User: What is the target, and where does the binder sit?

Model: It is an MmcQ/YjbR family DNA-binding protein from Opitutaceae, possibly just one domain. The binder, a nanobody, rests on several helices and adjoining loops. Every structure and binding outcome here is a computational prediction, not a measurement.

User: The target sequence is: MAATLTLVRRLALALPEVTERLCHGTPTFYVRKKLMLRMWEDGETLVCKLPMELRDTLIDEAPDVFSTTDHYRDYPTVLINLNAVSPSVLATRITAAWREVAPAKLVAQHPTLST

The starting nanobody, numbered sequentially, is: QVQLQESGGGLVMTGGSLRLSCAVSGRISSIFLLAWFRQAPGKEREFVSGMLPLFDYAYSADSVKDRFTISRDKTKNTVYLQMNSLKPEDTAVYYCAALGASSLLTPVPTQKDYYWGQGTQVTVSS

Here is the predicted structure of the unmutated complex.
């Protein structure tokens, strides 16, 4: 069961104050002008913000779904394989990215998204 | 803290239809995923259909996606599984399940992280 850009849009744009624009030619998602998600040019890989300390755990637990590269080593992101991720796991990661990037006041206004 | 109660199971002929219901109570606002799973004798419990309430998004496993549809009645806090074109291989105990928003803290949730109903038997006869 594969995820698509259409599903990424459905999930991301449902979150408070998330917008989409192109960044270097690929769909990129922001909450209040801060990047939370970016599509790769291949259309099959999603760059997703997260706490740096969680990245290795995700990769260890689901290496078919989560990865990184040397380029991203020092950035708080994980790569998500859209061909392998389930809709529920993708929604979890996108919601967590929003929570990580959004201002604390905005997150506090939406407690169902933080717990 | 979430309670799930299934109903609507029974005996149905091949090609028939059946609608399962799941009454949801407790801390409903904390639910991130509502799902149906099934378990045939001697087999592991498998995902059937799920929905993400916050995103108004529903999906089904490839094996049933053209025949089974999950839906929700928000006013009654009830989740449904409409099963059409039933086959003998659909015979199983069907479980309603919920995954709480606290799963955002779990890197990859497993079945141990779900709340489960008691199950309802569906038997599809030739």
């Amino acid at each position: 069961m594969a995820a698509t850009l259409t599903l990424v849009r459905r999930l991301a744009l449902a979150l408070p104050e998330v917008t989409e624009r192109l960044c270097h030619g690929t769909p990129t998602f922001y909450v209040r002008k801060k990047l939370m998600l970016r599509m790769w040019e291949d259309g099959e890989t999603l760059v997703c913000k997260l706490p740096m300390e969680l990245r290795d755990t995700l990769i260890d637990e689901a290496p078919d779904v989560f990865s990184t590269t040397d380029h991203y080593r020092d950035y708080p992101t994980v790569l998500i394989n859209l061909n392998a991720v389930s809709p529920s796991v993708l929604a979890t990661r996108i919601t967590a990215a929003w929570r990580e990037v959004a201002p604390a006041k905005l997150v506090a206004q939406h407690p169902t998204l933080s717990t | 803290q979430v309670q799930l109660q299934e109903s609507g199971g029974g005996l149905v002929m091949t090609g028939g239809s059946l609608r399962l219901s799941c009454a949801v109570s407790g801390r409903i606002s904390s639910i991130f995923l509502l799902a149906w799973f099934r378990q045939a004798p001697g087999k592991e419990r498998e995902f059937v259909s799920g929905m993400l309430p916050l995103f108004d998004y529903a999906y089904s496993a490839d094996s049933v996606k053209d025949r089974f549809t999950i839906s929700r009645d928000k006013t009654k806090n009830t989740v449904y599984l409409q099963m059409n074109s039933l086959k003998p291989e659909d015979t199983a105990v069907y479980y309603c399940a919920a995954l709480g928003a606290s799963s955002l803290l779990t890197p990859v949730p497993t079945q141990k992280d779900y709340y489960w109903g008691q199950g309802t038997q569906v038997t599809v006869s030739s």

Is the interaction likely to be reinforced by the nanobody swaps Leu54→Ser + Tyr59→Ser + Ala101→Ile + Pro107→Arg?

Model: No, likely greatly undermined. In the parent, meaning the best design so far, these positions touch target Leu113, Met1/Pro87, Thr115 and Leu54/Thr57/Leu58, respectively. The mutant has no reliable placement. Polar groups may suit these largely greasy surfaces poorly, but no single swap can be blamed.

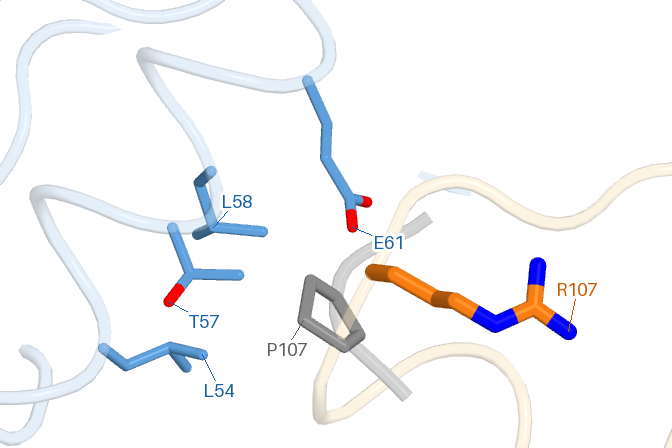
Pro107→Arg beside target Leu54, Thr57, Leu58 and Glu61, with the old side chain gray, the new orange and target residues blue. Throughout, dashed lines are the polar contacts of just the one model drawn; a bond that most other predictions lack is treated as absent in the text.

User: Characterise the binding outcome of Tyr59→Phe + Ser102→Gly.

Model: Predicted binding is essentially unchanged, so the parent stays. The ring at 59 keeps target Pro87 and trades Met1 for Ser88, suggesting its hydroxyl is dispensable here. Position 102 only grazes target Thr115 either way.

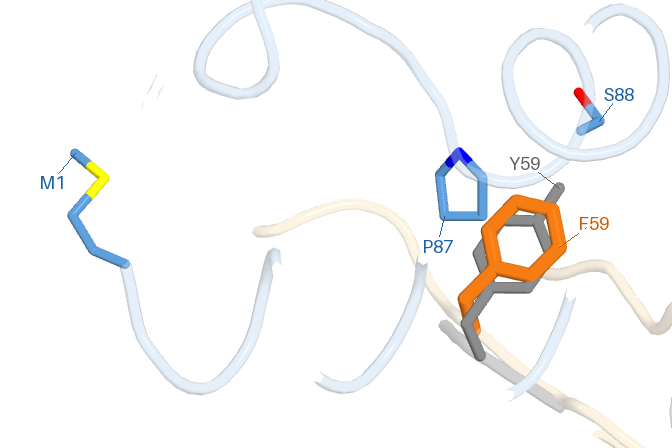
Tyr59→Phe with target Met1, Pro87 and Ser88.

User: What is expected of Tyr57→Asp + Tyr59→His, relative to the parent?

Model: Binding is likely severely impaired, with no dependable docking. Tyr57 lies against target Leu7, Arg10 and Pro87, and Tyr59 shares that proline. Smaller, more polar residues probably cover this patch badly.

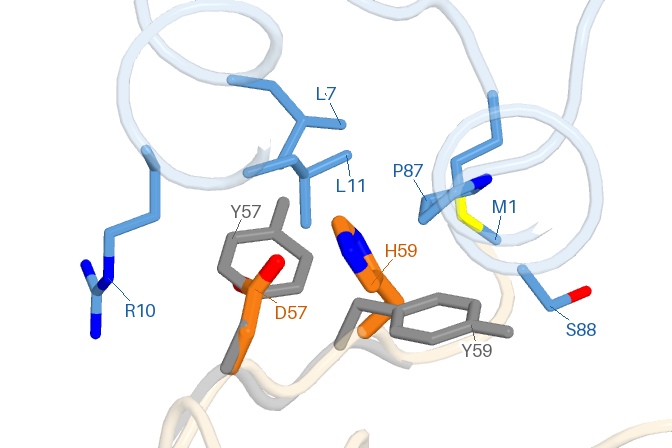
Tyr57→Asp + Tyr59→His laid onto the parent's pose, near target Leu7, Arg10 and Pro87.

User: Is Leu54→Tyr + Leu105→Ala harmful or helpful?

Model: Helpful, by prediction, and this mutant becomes the parent. Tyr54 keeps the leucine's contact with target Leu113, while also packing against Ala14 and hydrogen-bonding to its backbone. Position 105 loses only a faint touch on target Arg99. The tyrosine's reach and hydroxyl plausibly explain the gain, though the swaps come together.

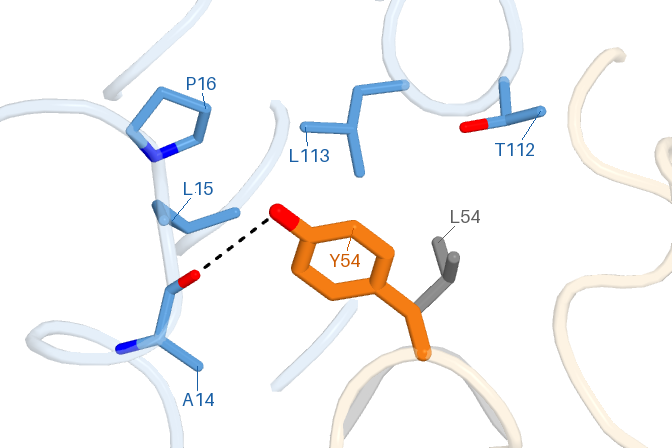
Leu54→Tyr with target Ala14 and Leu113.

User: Does Leu99→Arg + Ala101→Leu + Ser103→Thr + Lys112→Arg raise, lower or preserve binding?

Model: It raises predicted binding, and all four carry forward. In CDR3, position 99 goes from no lasting contact to a hydrogen bond with target Thr92. Leu101 packs against target Thr112 and Leu113, where alanine only skimmed the loop. Thr103 brushes target Thr92, and binder Arg112 stays uninvolved. Binder Phe32 also gains target Thr95. Longer side chains seem to bridge gaps, but the credit cannot be divided.

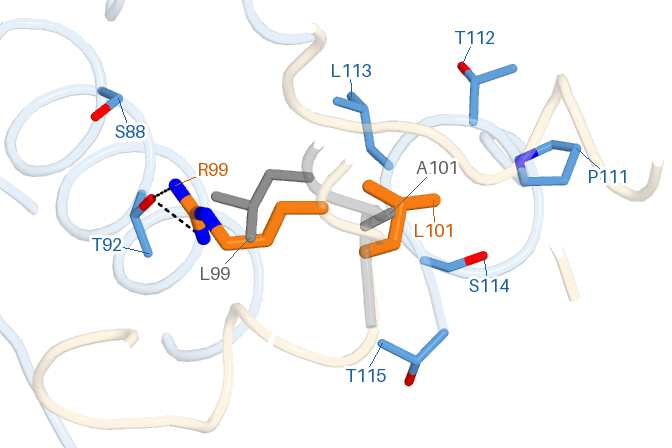
Ala101→Leu + Leu99→Arg with target Thr92, Thr112 and Leu113.

User: Is Leu33→Glu + Pro107→Ala likely to reinforce the interaction?

Model: Yes, likely reinforced, making this the new parent. In CDR1, Glu33 hydrogen-bonds to target Ser88, where leucine merely packed. Binder Arg99 now bonds to that serine's side chain and backbone, replacing bonds from Tyr59. Ala107 keeps target Thr57 but drops Leu58, and binder Val108 stops packing on target Glu61. The rearranged polar network may outweigh the lost packing.

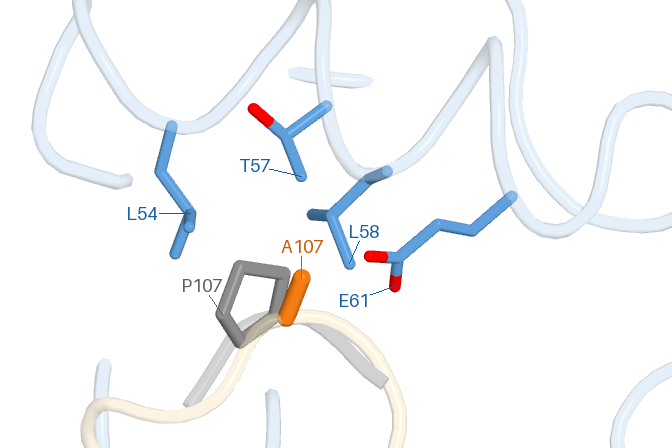
Pro107→Ala with target Thr57 and Leu58.

User: How would you characterise Phe55→Leu + Thr103→Ile?

Model: Predicted binding is heavily impaired. Phe55 covers target Leu11, Ala14 and Leu15; leucine loses Leu15 and leans toward Arg10. Binder Tyr54 and Asp56 lose their hydrogen bonds to target Ala14 and Arg10. Ile103 gains target Ala96 and Arg99, yet the parent stays. The ring may hold CDR2 in position.

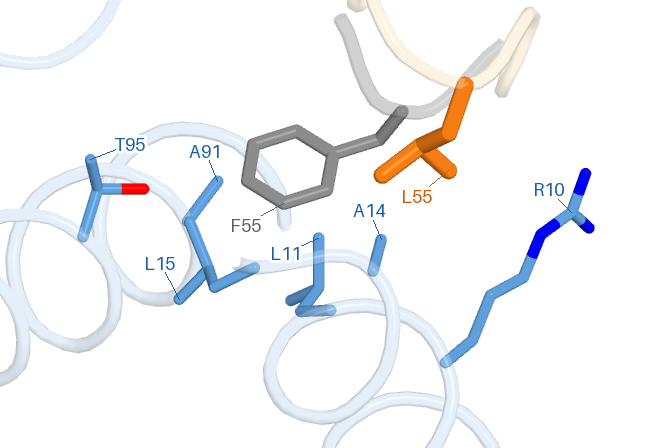
Phe55→Leu with target Arg10, Leu11, Ala14 and Leu15.

User: Report the expected outcome of Tyr57→Phe + Arg99→Leu + Ala107→Gly + Val108→Asp.

Model: Likely far weaker than the parent. Leu99 cannot make arginine's hydrogen bonds to target Ser88 and Thr92. Phe57 trades target Pro87 for Arg10, and Gly107 leaves Thr57. Asp108 puts negative charge beside target Glu61, where valine's backbone made a hydrogen bond. Lost bonds and repulsion probably both contribute.

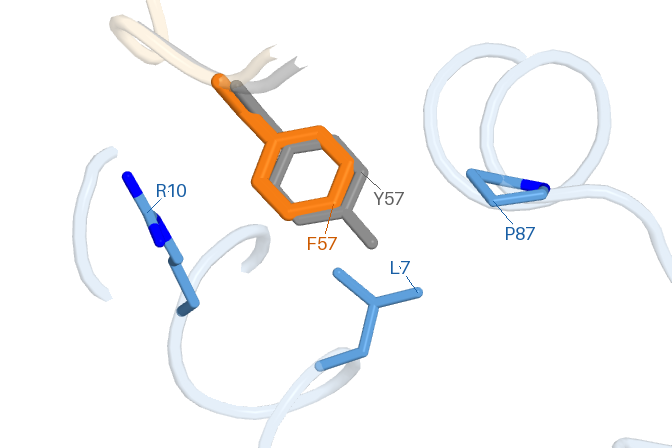
Tyr57→Phe with target Leu7, Arg10 and Pro87.

User: Does Phe32→Val + Leu52→Ile + Leu101→Asn + Ala107→Lys help or harm the complex?

Model: It is predicted to harm it. Val32 loses the ring's packing on target Ala91, Thr92 and Thr95. Asn101 exchanges target Thr112, Leu113 and Ser114 for Thr115, and Lys107 leaves Thr57, just skimming Leu58 and Glu61. Ile52 adds target Pro87 and Ser88 to Ala91, apparently too little to compensate.

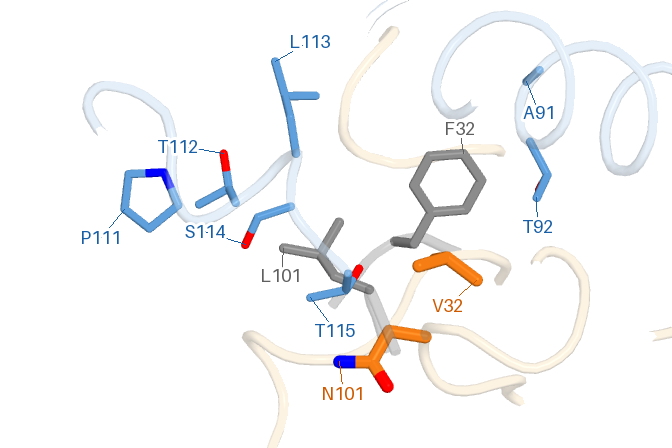
Leu101→Asn + Phe32→Val with target Ala91, Thr92, Leu113 and Thr115.

User: Is binding raised, lowered or preserved by Phe32→Arg + Leu52→Asn + Tyr57→Phe + Tyr59→Trp?

Model: Sharply lowered in the prediction, with no trustworthy arrangement. In the parent, Phe32 and Leu52 meet at target Ala91, and both tyrosines touch Pro87. Polar groups over the alanine's methyl may be costly, though the ring changes could also matter.

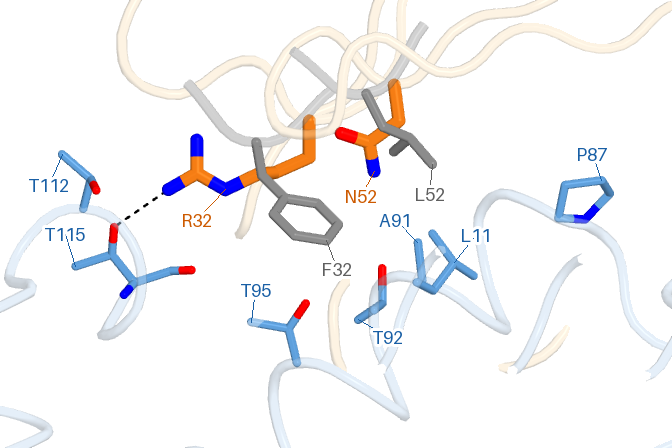
Phe32→Arg + Leu52→Asn with target Pro87, Ala91, Thr92 and Thr95.

User: Would Leu52→Phe + Leu101→Ile reinforce the interaction?

Model: No, it is likely left as is, and the parent is retained. Phe52 extends from target Ala91 to Pro87 and Ser88, while binder Tyr57 loses Pro87. Ile101 keeps target Thr112 and Leu113, trading Ser114 for Thr115. Both positions appear to accept other hydrophobic shapes.

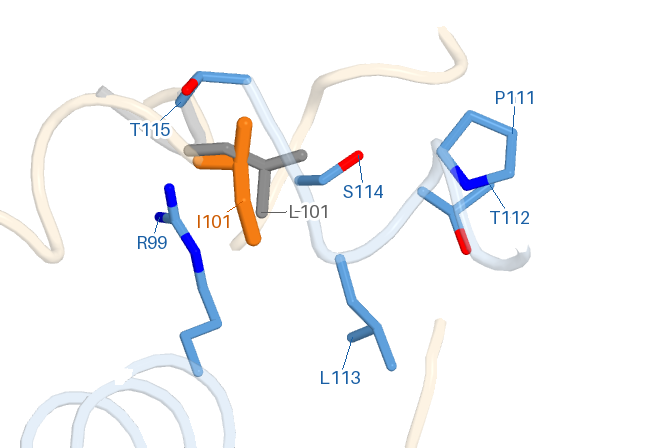
Leu101→Ile with target Thr112, Leu113, Ser114 and Thr115.

User: Characterise the outcome of Tyr54→Leu + Arg99→Leu.

Model: Modelled binding is greatly impaired. Binder Leu54 retains target Leu113 but loses the packing and hydrogen bond at Ala14. Leu99 hardly reaches target Ser88 and gives up its bonds there and at Thr92. Binder Phe32, Leu52 and Leu101 also shed contacts, suggesting these two polar anchors steady their neighbours.

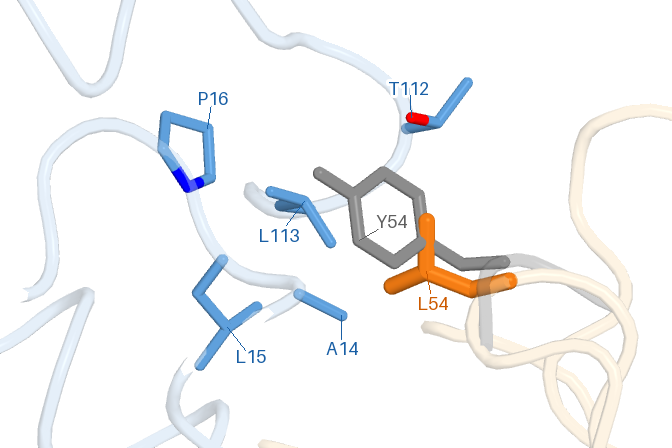
Tyr54→Leu with target Ala14 and Leu113.

User: How should Tyr54→Leu + Arg99→Leu + Leu101→Gly + Ala105→Gly compare with the parent?

Model: Binding is likely impaired. The same hydrogen bonds disappear, and Gly101 keeps only a glancing contact with target Thr115. Gly105, like alanine, hardly engages the target. The contacts do not explain why the drop is smaller than without the glycines.

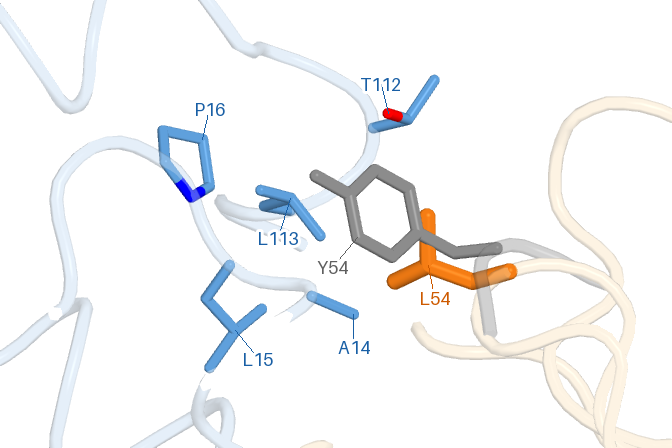
Tyr54→Leu with target Ala14, Leu15 and Leu113.

User: Is Ser29→Gly + Tyr57→Met + Leu104→Asn + Ala105→Val helpful or harmful?

Model: Harmful, according to the prediction. Asn104 abandons leucine's packing on target Thr92, Thr95 and Arg99, a plausible cause. Met57 keeps target Leu7 but exchanges Pro87 for Arg10 and Leu11. Val105 gains a backbone hydrogen bond to target Arg93, while position 29 stays at the fringe.

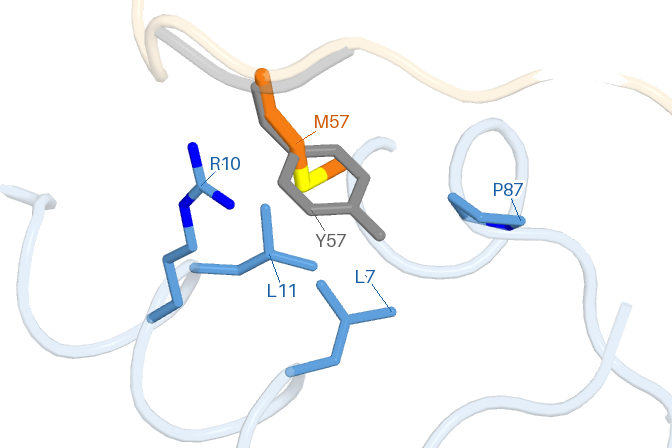
Tyr57→Met with target Leu7, Arg10, Leu11 and Pro87.

User: Indicate whether Phe55→Lys + Asp56→Lys + Ser102→Glu + Leu104→Glu raises, lowers or preserves binding.

Model: It lowers predicted binding steeply, leaving no credible placement. Charges replace the hydrophobic packing of Phe55 and Leu104, probably at a cost in lost hydration. Lys56 might also repel target Arg10, which Asp56's backbone bonds to. Ser102 is peripheral in the parent.

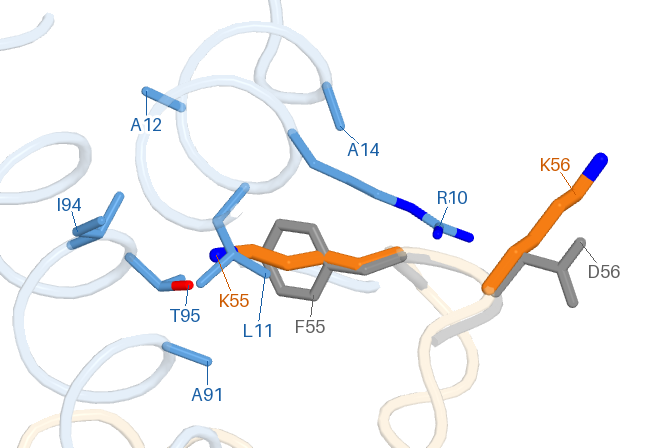
Phe55→Lys + Asp56→Lys laid onto the parent's pose, near target Arg10, Leu11 and Ala14.

User: Which design is best overall?

Model: The one carrying Leu33→Glu + Leu54→Tyr + Leu99→Arg + Ala101→Leu + Ser103→Thr + Leu105→Ala + Pro107→Ala + Lys112→Arg. It is predicted to bind far better than the start, with a confidently modelled interface.

Its sequence is: QVQLQESGGGLVMTGGSLRLSCAVSGRISSIFELAWFRQAPGKEREFVSGMLPYFDYAYSADSVKDRFTISRDKTKNTVYLQMNSLKPEDTAVYYCAARGLSTLATAVPTQRDYYWGQGTQVTVSS

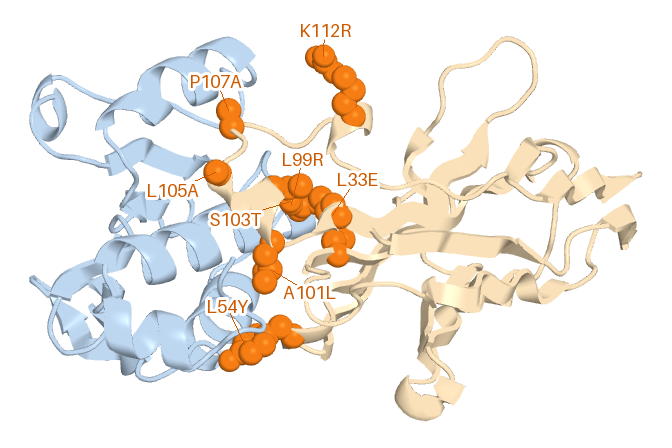
The final complex, target pale blue and binder pale orange, with side chains that differ from the start as orange spheres.

User: What does this target want from a binder?

Model: The predictions favor hydrophobic packing combined with well-placed hydrogen bonds, although grouped swaps leave individual roles inferred. For packing, they favor aromatic rings at binder 32 over target Ala91/Thr92/Thr95, at 55 over Leu11/Ala14/Leu15, and at 57 and 59 around Pro87. Binder 52, 101 and 104 suit sizeable nonpolar side chains, with some freedom of shape at the first two.

For hydrogen bonds, they favor binder Tyr54 reaching target Ala14's backbone, Arg99 reaching target Ser88 and Thr92, and Glu33 sharing Ser88. They disfavor shrinking the rings at 32 and 55, putting polar or charged groups on the hydrophobic patches, reverting both 54 and 99 to leucine, and placing like charges near target Glu61 or, possibly, Arg10.